Designing a nanobody against a MoaD/ThiS family protein

The target is a MoaD/ThiS family protein from an unclassified Halalkaliarchaeum.

Target sequence: MPVEIRLYGRLRDAAGVKSVTRTPPEGTTVSTLLESLGKEYPELAEQLFDDDGTVRNRVIVRKNRTTLDALSVPVDDGDRIAVATQVVGGGHTPPGTGFDQ

Starting nanobody, numbered sequentially along the chain: QVQLQESGGGLVQAGGSLTLSCAVSGLTISTYAMGWFRQAPGKEREFVAAIGGAGLLAYYTDSVKGRFTISRDNAKNTVFLQMNSLKPEDTAVYYCAARQWPGVIRRGSREGYSYWGQGTQVTVSS

Predicted complex (target, then binder):
Amino acid sequence: MPVEIRLYGRLRDAAGVKSVTRTPPEGTTVSTLLESLGKEYPELAEQLFDDDGTVRNRVIVRKNRTTLDALSVPVDDGDRIAVATQVVGGGHTPPGTGFDQ
Amino acid sequence: QVQLQESGGGLVQAGGSLTLSCAVSGLTISTYAMGWFRQAPGKEREFVAAIGGAGLLAYYTDSVKGRFTISRDNAKNTVFLQMNSLKPEDTAVYYCAARQWPGVIRRGSREGYSYWGQGTQVTVSS
């Protein structure tokens, strides 16, 4: 089964699409999947990555509704990957998830 | 037992070219962003270039854009830095480093690079 990647908020705006579907090679991780999307959608890459190639602090990735602590995890057939940006609070409230649109 | 071993450094005249290699053992680099840093005498170690795990996106400090090219061969577990149009100010020890792709990485920081090589000397004479 293919993998669905859903984009939210400014990431959706930067890519110009709500979602994409891919059939990535075996051994693909979430991080390499995001890299390939950034190559395909340069304005999305600017929102995802800093100018030294690191993932921006406010990018949140969920795999099958589980928020990922690291992006080097494998992508499996039929996975749903959601990508958003969050607002990192000053300690008064939990950070927003960015998936609320 | 993770080792990053740089090679290809040496003495070269201004305007010349060198290719640095970084062979990695004990770690499969395909899940890691890889970077090159350099340290000139009396200066802080500075970012030069980085490349994503799939080799699709590359990043460069401004002073080397258009002259240096980072690349990787994941099958050989090796990273390269092609350095063209070398200038005396490129003289430095060059370090290879590996960074995991985590969710939180501060921009411009050397934090998050978990593994480092021993360095290779590049000397550019005028």

All structures and binding effects here are computed, not measured.

Round 1. Applied to the starting design, A54L/W101P/S109T is predicted to favor binding. In CDR2, Leu54 keeps alanine's contact with target Thr32 and its backbone hydrogen bond to target Glu35, and now also packs against that glutamate. In CDR3, Trp101 lies against target Ser31, Leu34, Phe49, Val55 and Leu71, whereas Pro101 meets only Ser72. Binder Thr109 gains a backbone hydrogen bond to target Asp52. The individual contributions cannot be separated, and all three replacements are carried forward.

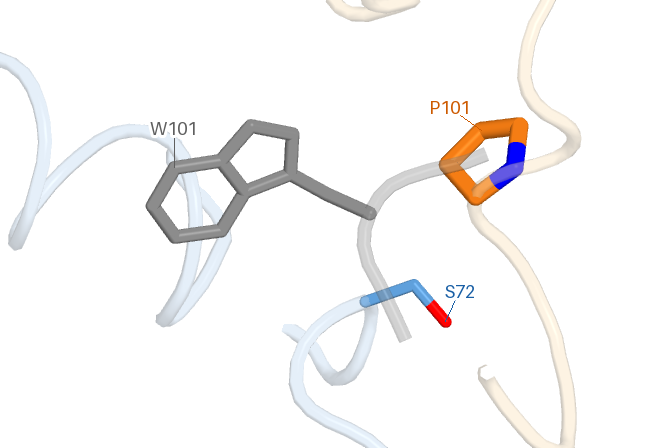
W101P near target Ser72, with the old binder overlaid on the new pose, the old side chain gray, the new one orange and target residues blue. Dashes in these pictures mark polar contacts in a single prediction; the text follows the consensus of the predictions, so the two can differ.

Round 2. Taken on its own, G53H appears to disfavor predicted binding strongly. Binder Gly53, in CDR2, hydrogen-bonds through its backbone to target Glu35. With histidine, the binder has no reliable modelled placement, so there are no new contacts to read. A polar ring may fit poorly beside this target helix. Gly53 stays.

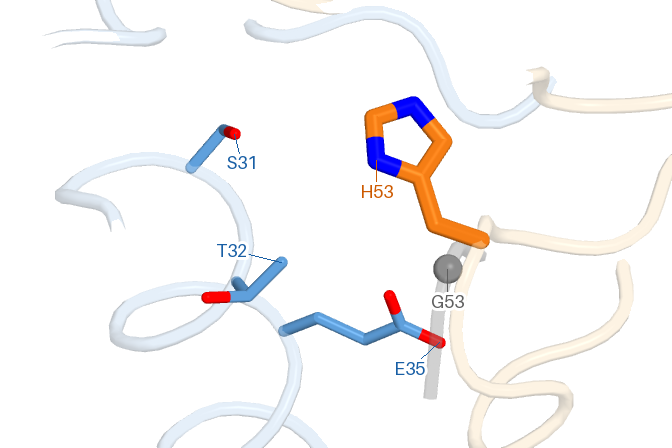
G53H with target Ser31, Thr32 and Glu35.

Round 3. Following L54F, the binder is expected to bind much more weakly than the best design so far. Its Leu54 rests on target Thr32 and Glu35, while the phenylalanine variant cannot be positioned with confidence. Both alanine and leucine fit here, which suggests room for an aliphatic group but not a broad, rigid ring. Leu54 is kept.

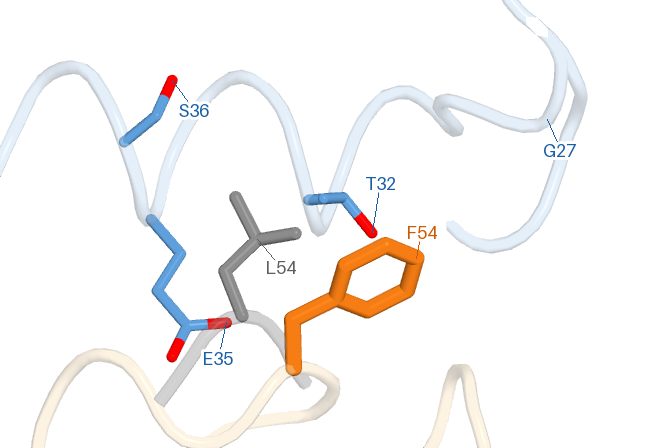
L54F with target Gly27, Thr32, Glu35 and Ser36.

Round 4. Binding is evaluated for G52S, which is predicted to hurt it severely. Binder Gly52, in CDR2, only grazes target Glu35, and the serine variant has no dependable binding geometry. So faint a contact does not explain the loss, although burying a hydroxyl without a good partner could be costly. The replacement is dropped.

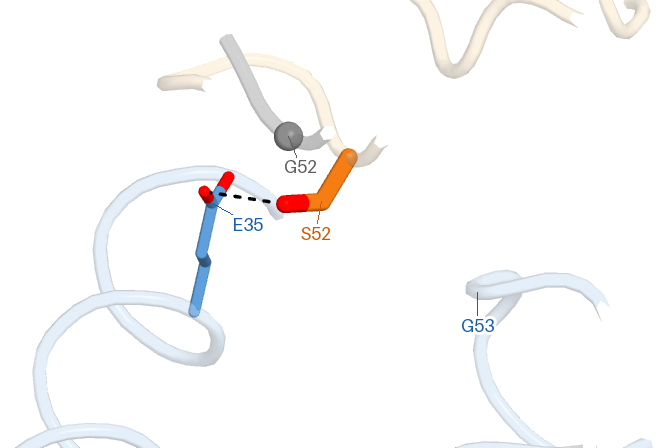
G52S with target Glu35 and Gly53.

Round 5. Applied to the best design so far, G52L favors binding in the model. Where glycine hardly reaches the target, binder Leu52 packs against target Glu35, Phe49 and Gly53. It probably fills a gap between the helix and the neighboring loop, laying nonpolar surface against the phenylalanine in a way serine cannot. Leu52 is carried forward.

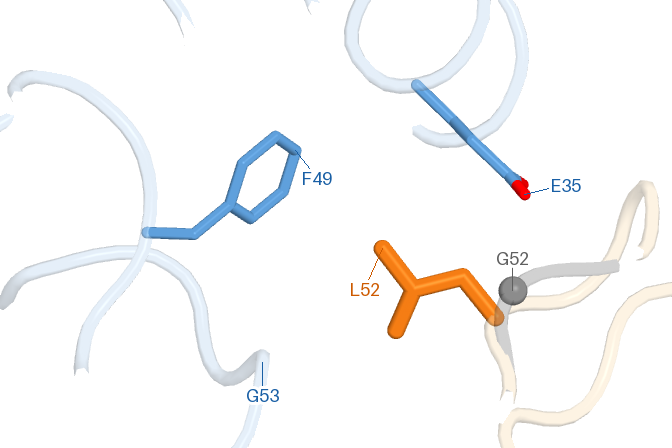
G52L with target Glu35, Phe49 and Gly53.

Round 6. Taken together, L52F/G55Y/P101T appears to disfavor computed binding heavily. In the binder, it replaces the newly packed Leu52, the Gly55 whose backbone bonds to target Glu35, and a proline that brushes target Ser72. No trustworthy complex emerges. Two added rings may crowd CDR2, but no single replacement can be blamed, and none is kept.

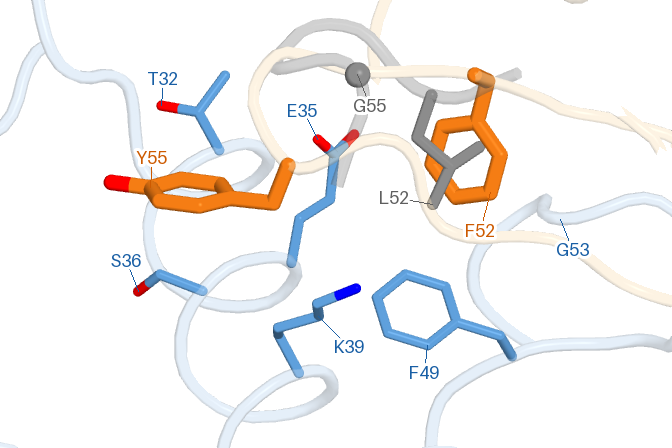
L52F/G55Y with target Thr32, Glu35, Ser36, Lys39, Phe49 and Gly53.

Round 7. Following L54F, now in a binder carrying Leu52, predicted binding is far weaker. The packing of binder Leu54 on target Thr32 and Glu35 again gives way to an uncertain placement. The same result in two backgrounds strengthens the inference that the ring itself fits poorly. Leu54 remains.

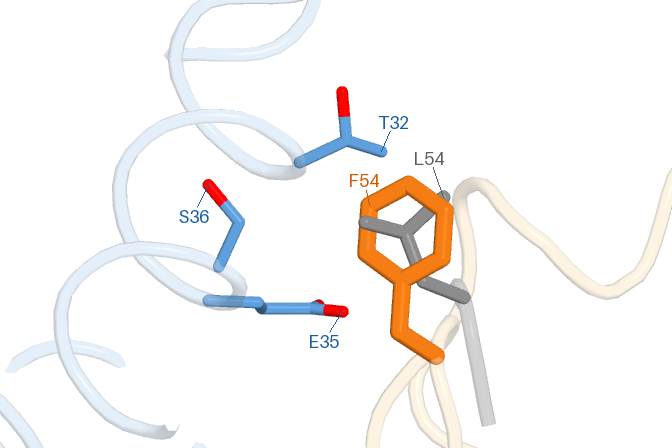
L54F with target Thr32, Glu35 and Ser36.

Round 8. Binding is evaluated for L57G, which hurts it greatly in the prediction. Binder Leu57, in CDR2, makes a backbone hydrogen bond to target Glu35 and lies against Glu35, Gly38, Lys39 and Phe49. The glycine variant finds no settled position. Removing the side chain probably both uncovers this patch and loosens the binder's loop, so leucine stays.

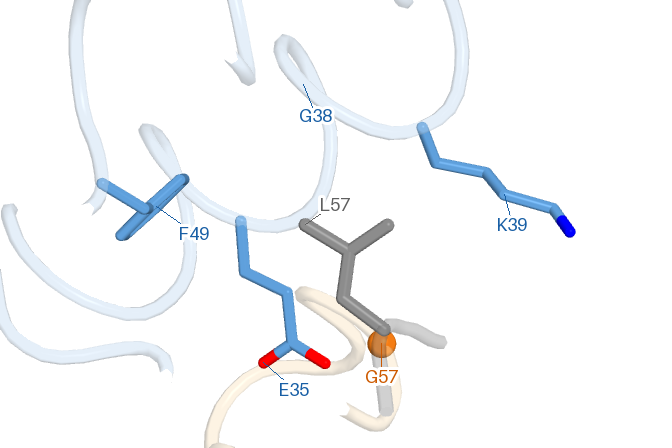
L57G overlaid on the earlier design's pose, with target Glu35, Gly38, Lys39 and Phe49.

Round 9. Applied to the best design so far, G53T/G55A/R110G is predicted to disfavor binding sharply. Both binder glycines make backbone hydrogen bonds to target Glu35, and Arg110, in CDR3, bonds to target Thr54. The variant's placement is unreliable. A distorted CDR2 turn or the missing arginine side chain could be responsible, and the set is discarded.

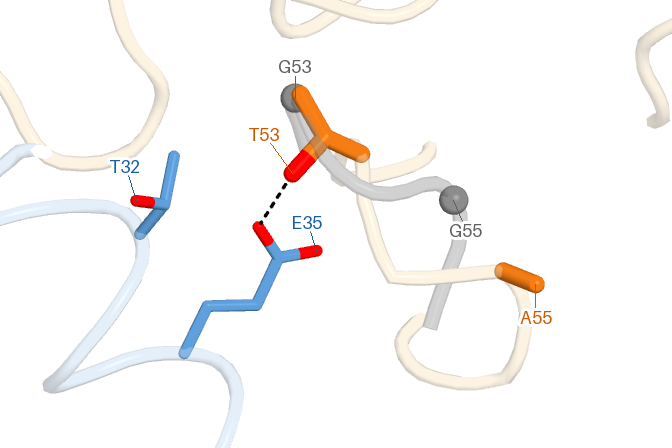
G53T/G55A with target Thr32 and Glu35.

Round 10. Taken as a set, L52G/L54A/L56I appears to disfavor modelled binding strongly. It undoes two adopted leucines and alters binder Leu56, which packs on target Glu35, Ser36 and Lys39 and bonds to Glu35 through its backbone. No convincing complex forms. Reduced nonpolar cover over the target helix is a plausible cause, and all three leucines are retained.

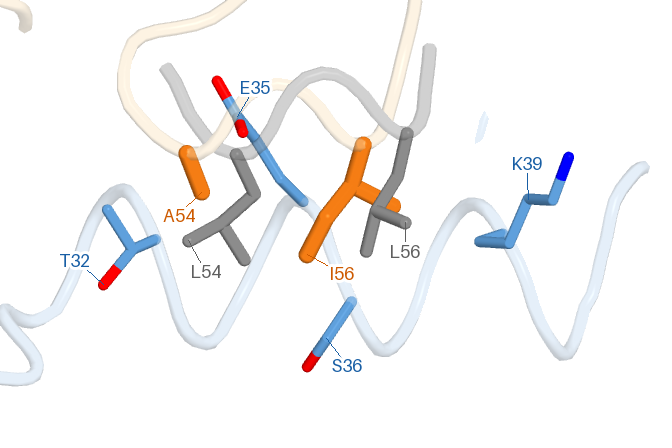
L56I and L54A with target Thr32, Glu35, Ser36 and Lys39.

Round 11. Following L52M/G55H/P101Q, the binder is expected to bind far more weakly. As in round 6, the replacements affect its Leu52 packing, its Gly55 beside target Glu35 and its light Pro101 contact, and the model cannot place it securely. Methionine is more flexible than leucine and histidine much larger than glycine, but their effects are not isolated. None is adopted.

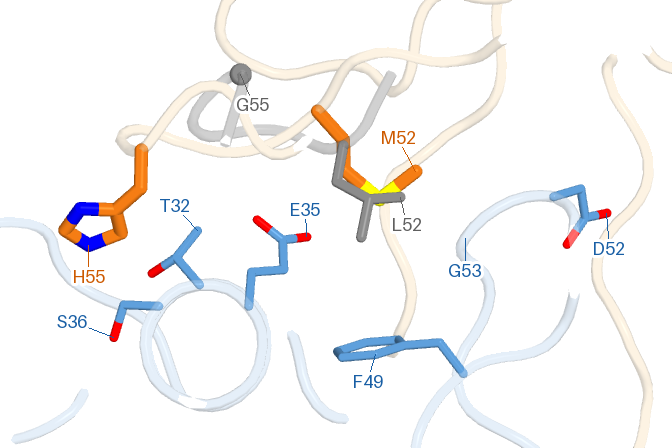
L52M/G55H with target Thr32, Glu35, Ser36, Phe49, Asp52 and Gly53.

Round 12. Binding is evaluated for L56S, which is computed to hurt it badly. Binder Leu56 covers target Glu35, Ser36 and Lys39, whereas the serine variant has no well-defined place on the target. Even charged residues such as glutamate and lysine offer nonpolar methylene groups for packing, and serine is probably too short and polar to use them. Leu56 stays.

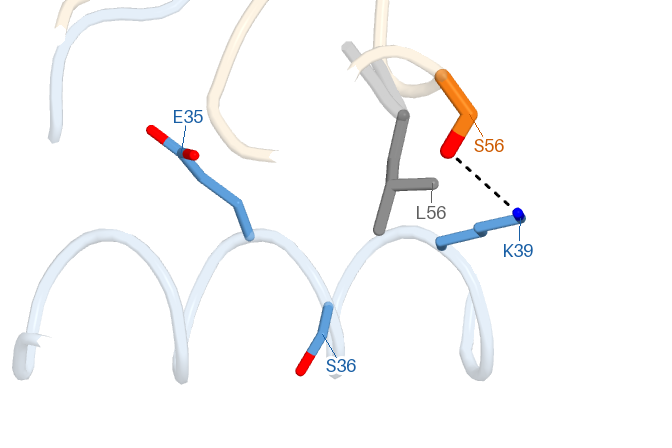
L56S with target Glu35, Ser36 and Lys39.

Round 13. Applied to the best design so far, T31I/Y59L/R110K greatly disfavors predicted binding. Binder Thr31, in CDR1, skims target Thr32, Tyr59 in CDR2 spreads over target Phe49, Asp51, Asp52 and Gly53, and Arg110 bonds to target Thr54. The variant cannot be placed reliably. Leucine may be a poor substitute for the flat tyrosine ring, though the other replacements could also matter. The set is dropped.

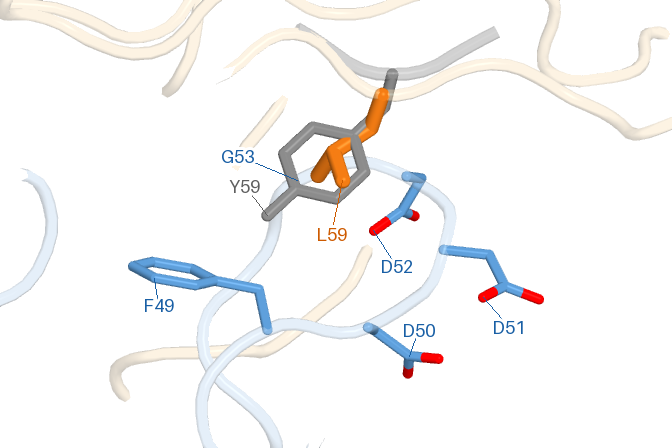
Y59L with target Phe49, Asp50, Asp51, Asp52 and Gly53.

Round 14. Taken together, L52G/P102L/R110V appears to disfavor computed binding by a wide margin. Binder position 52 loses its packing and only grazes target Glu35. In CDR3, Pro102 packs on target Ser31 and shares a backbone hydrogen bond with Leu71, whereas Leu102 merely brushes Ala70 and Ser72. Binder Val110 loses arginine's bond to target Thr54, and binder Arg99 loses its bond to the backbone of target Gly53. Round 5 suggests that removing Leu52 accounts for part of the decline. Nothing is carried forward.

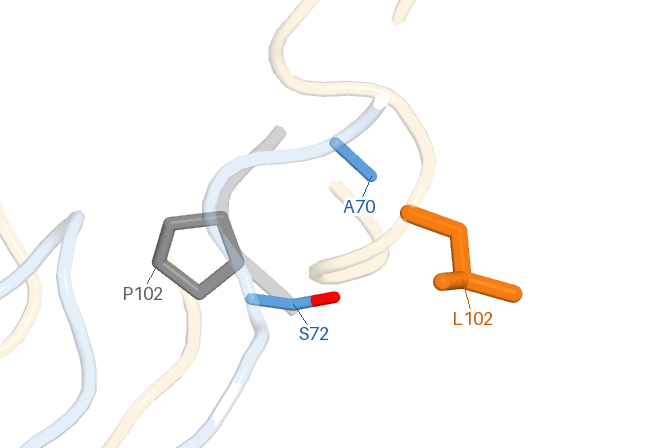
P102L with target Ala70 and Ser72, the old binder overlaid on the new pose.

Round 15. Following L52H/L56E/V104S, predicted binding is much weaker. Two packing leucines in the binder become polar, as does a CDR3 valine that lightly touches target Asp69, and the resulting complex is uncertain. Binder Glu56 would also put negative charge near target Glu35, which may compound the loss of nonpolar surface. The best design so far is unchanged.

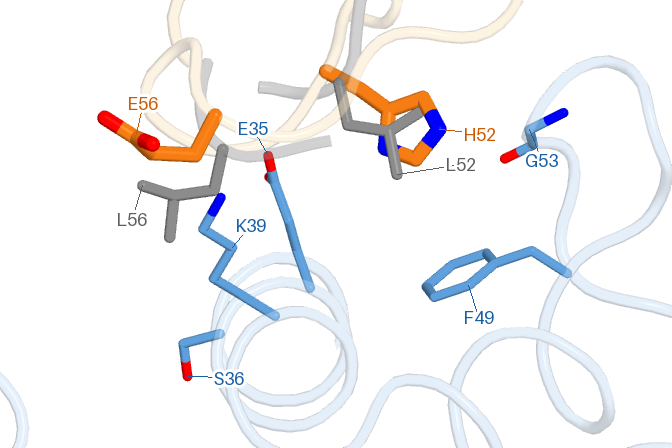
L52H/L56E overlaid on the earlier design's pose, with target Glu35, Ser36, Lys39, Phe49 and Gly53.

Round 16. Binding is evaluated for G55H/Y59L/R106Y, which is predicted to hurt it severely. Binder Gly55 bonds to target Glu35 and Tyr59 covers the loop from target Phe49 to Gly53, while Arg106 in CDR3 has no lasting contact. No credible placement results. G55H and Y59L each recur from other weakened variants, which makes them suspects without isolating either. The set is rejected.

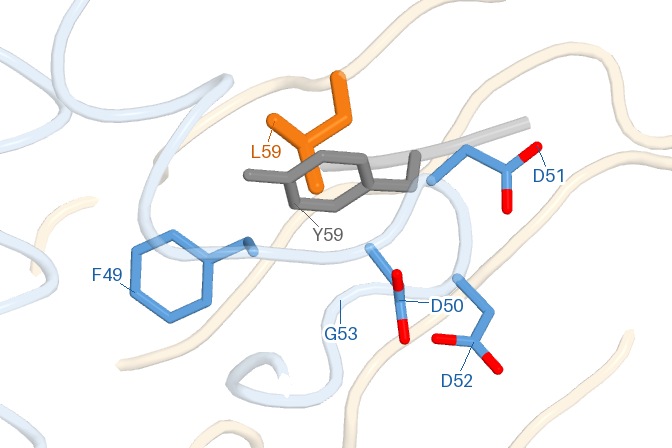
Y59L with target Phe49, Asp50, Asp51, Asp52 and Gly53.

Round 17. Applied to the best design so far, G53I/P102T/I105T is predicted to favor binding. Binder Ile53 keeps the backbone bond to target Glu35 and adds packing on Thr32, so this position need not be glycine. Binder Thr102 gives up proline's contacts with target Ser31 and Leu71 and only skims Ala70 and Ser72. In CDR3, Ile105 lightly touches target Asn57, Val59, Val61, Leu68 and Asp69, of which Thr105 retains just Asp69. The new nonpolar contact may outweigh these losses, but it is not tested alone. All three replacements are carried forward.

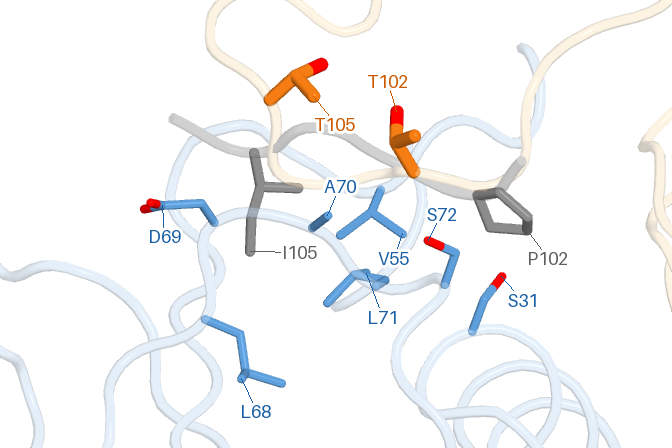
I105T and P102T with target Ser31, Val55, Leu68, Asp69, Ala70, Leu71 and Ser72.

Round 18. Taken as a set, A50S/L54F/G108Y appears to disfavor modelled binding strongly. Binder Ala50 and Gly108 only brush target Asp52 and Asn57, respectively, while Leu54 packs on the target helix. The variant's position is unresolved. Rounds 3 and 7 suggest that L54F could explain this alone, so little is learned about the other two. None is kept.

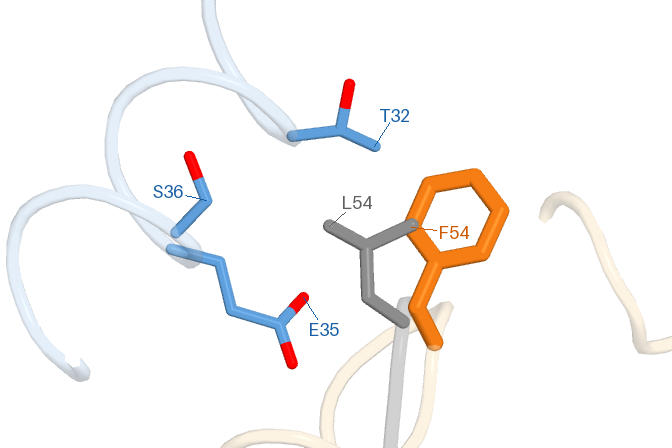
L54F overlaid on the earlier design's pose, with target Thr32, Glu35 and Ser36.

Round 19. Following L56I/P101L/R107K, the binder is expected to bind more weakly. Its Ile56 keeps the contacts with target Glu35 and Lys39 but loses Ser36, which binder Leu54 picks up. Binder Leu101, like proline, makes only light contacts with target Ser31 and Ser72, adding Leu71. In CDR3, Lys107 loses the backbone hydrogen bond from Arg107 to target Asn57. That loss or isoleucine's different branching may contribute, and the set is not adopted.

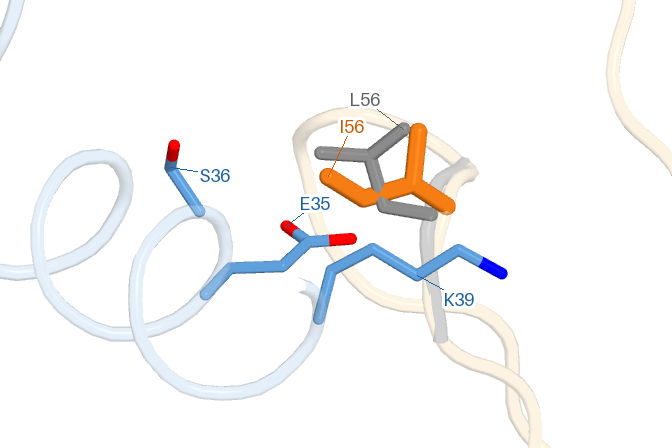
L56I with target Glu35, Ser36 and Lys39.

The best design overall is that of round 17, carrying G52L/G53I/A54L/W101P/P102T/I105T/S109T. Its interface is modelled with confidence, and its predicted binding is far better than that of the starting design.

Final sequence: QVQLQESGGGLVQAGGSLTLSCAVSGLTISTYAMGWFRQAPGKEREFVAAILILGLLAYYTDSVKGRFTISRDNAKNTVFLQMNSLKPEDTAVYYCAARQPTGVTRRGTREGYSYWGQGTQVTVSS

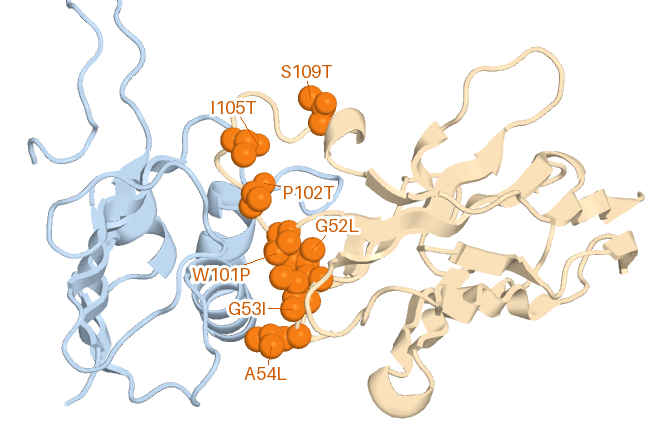
The whole final complex, with the target pale blue, the binder pale orange and side chains that differ from the start as orange spheres.

The predictions favor a CDR2 loop that wraps around target Glu35, bonding to it through the backbone of binder residues 53 to 57 and covering the surrounding helix with aliphatic side chains. Leucine is preferred at binder positions 52, 54, 56 and 57, with single replacements giving the clearest support at 52, 56 and 57. Isoleucine suits position 53. Glycine is the cautious choice at 55, although alternatives there are tested only in combination.

On the adjacent target loop, the favored binder lays Tyr59 across Phe49 and Asp51 to Gly53, and framework Phe47 against Asp52. Its Arg99 bonds to the backbone of target Gly53 and packs on Thr54, while the backbone of its Arg107 bonds to target Asn57. Extensive contact from binder positions 101, 102 and 105 seems dispensable.

The predictions argue against phenylalanine at binder position 54, histidine at 53, serine at 52 or 56, and glycine at 57. They favor nonpolar side chains sized to the helix surface, on a backbone that keeps its hold on target Glu35.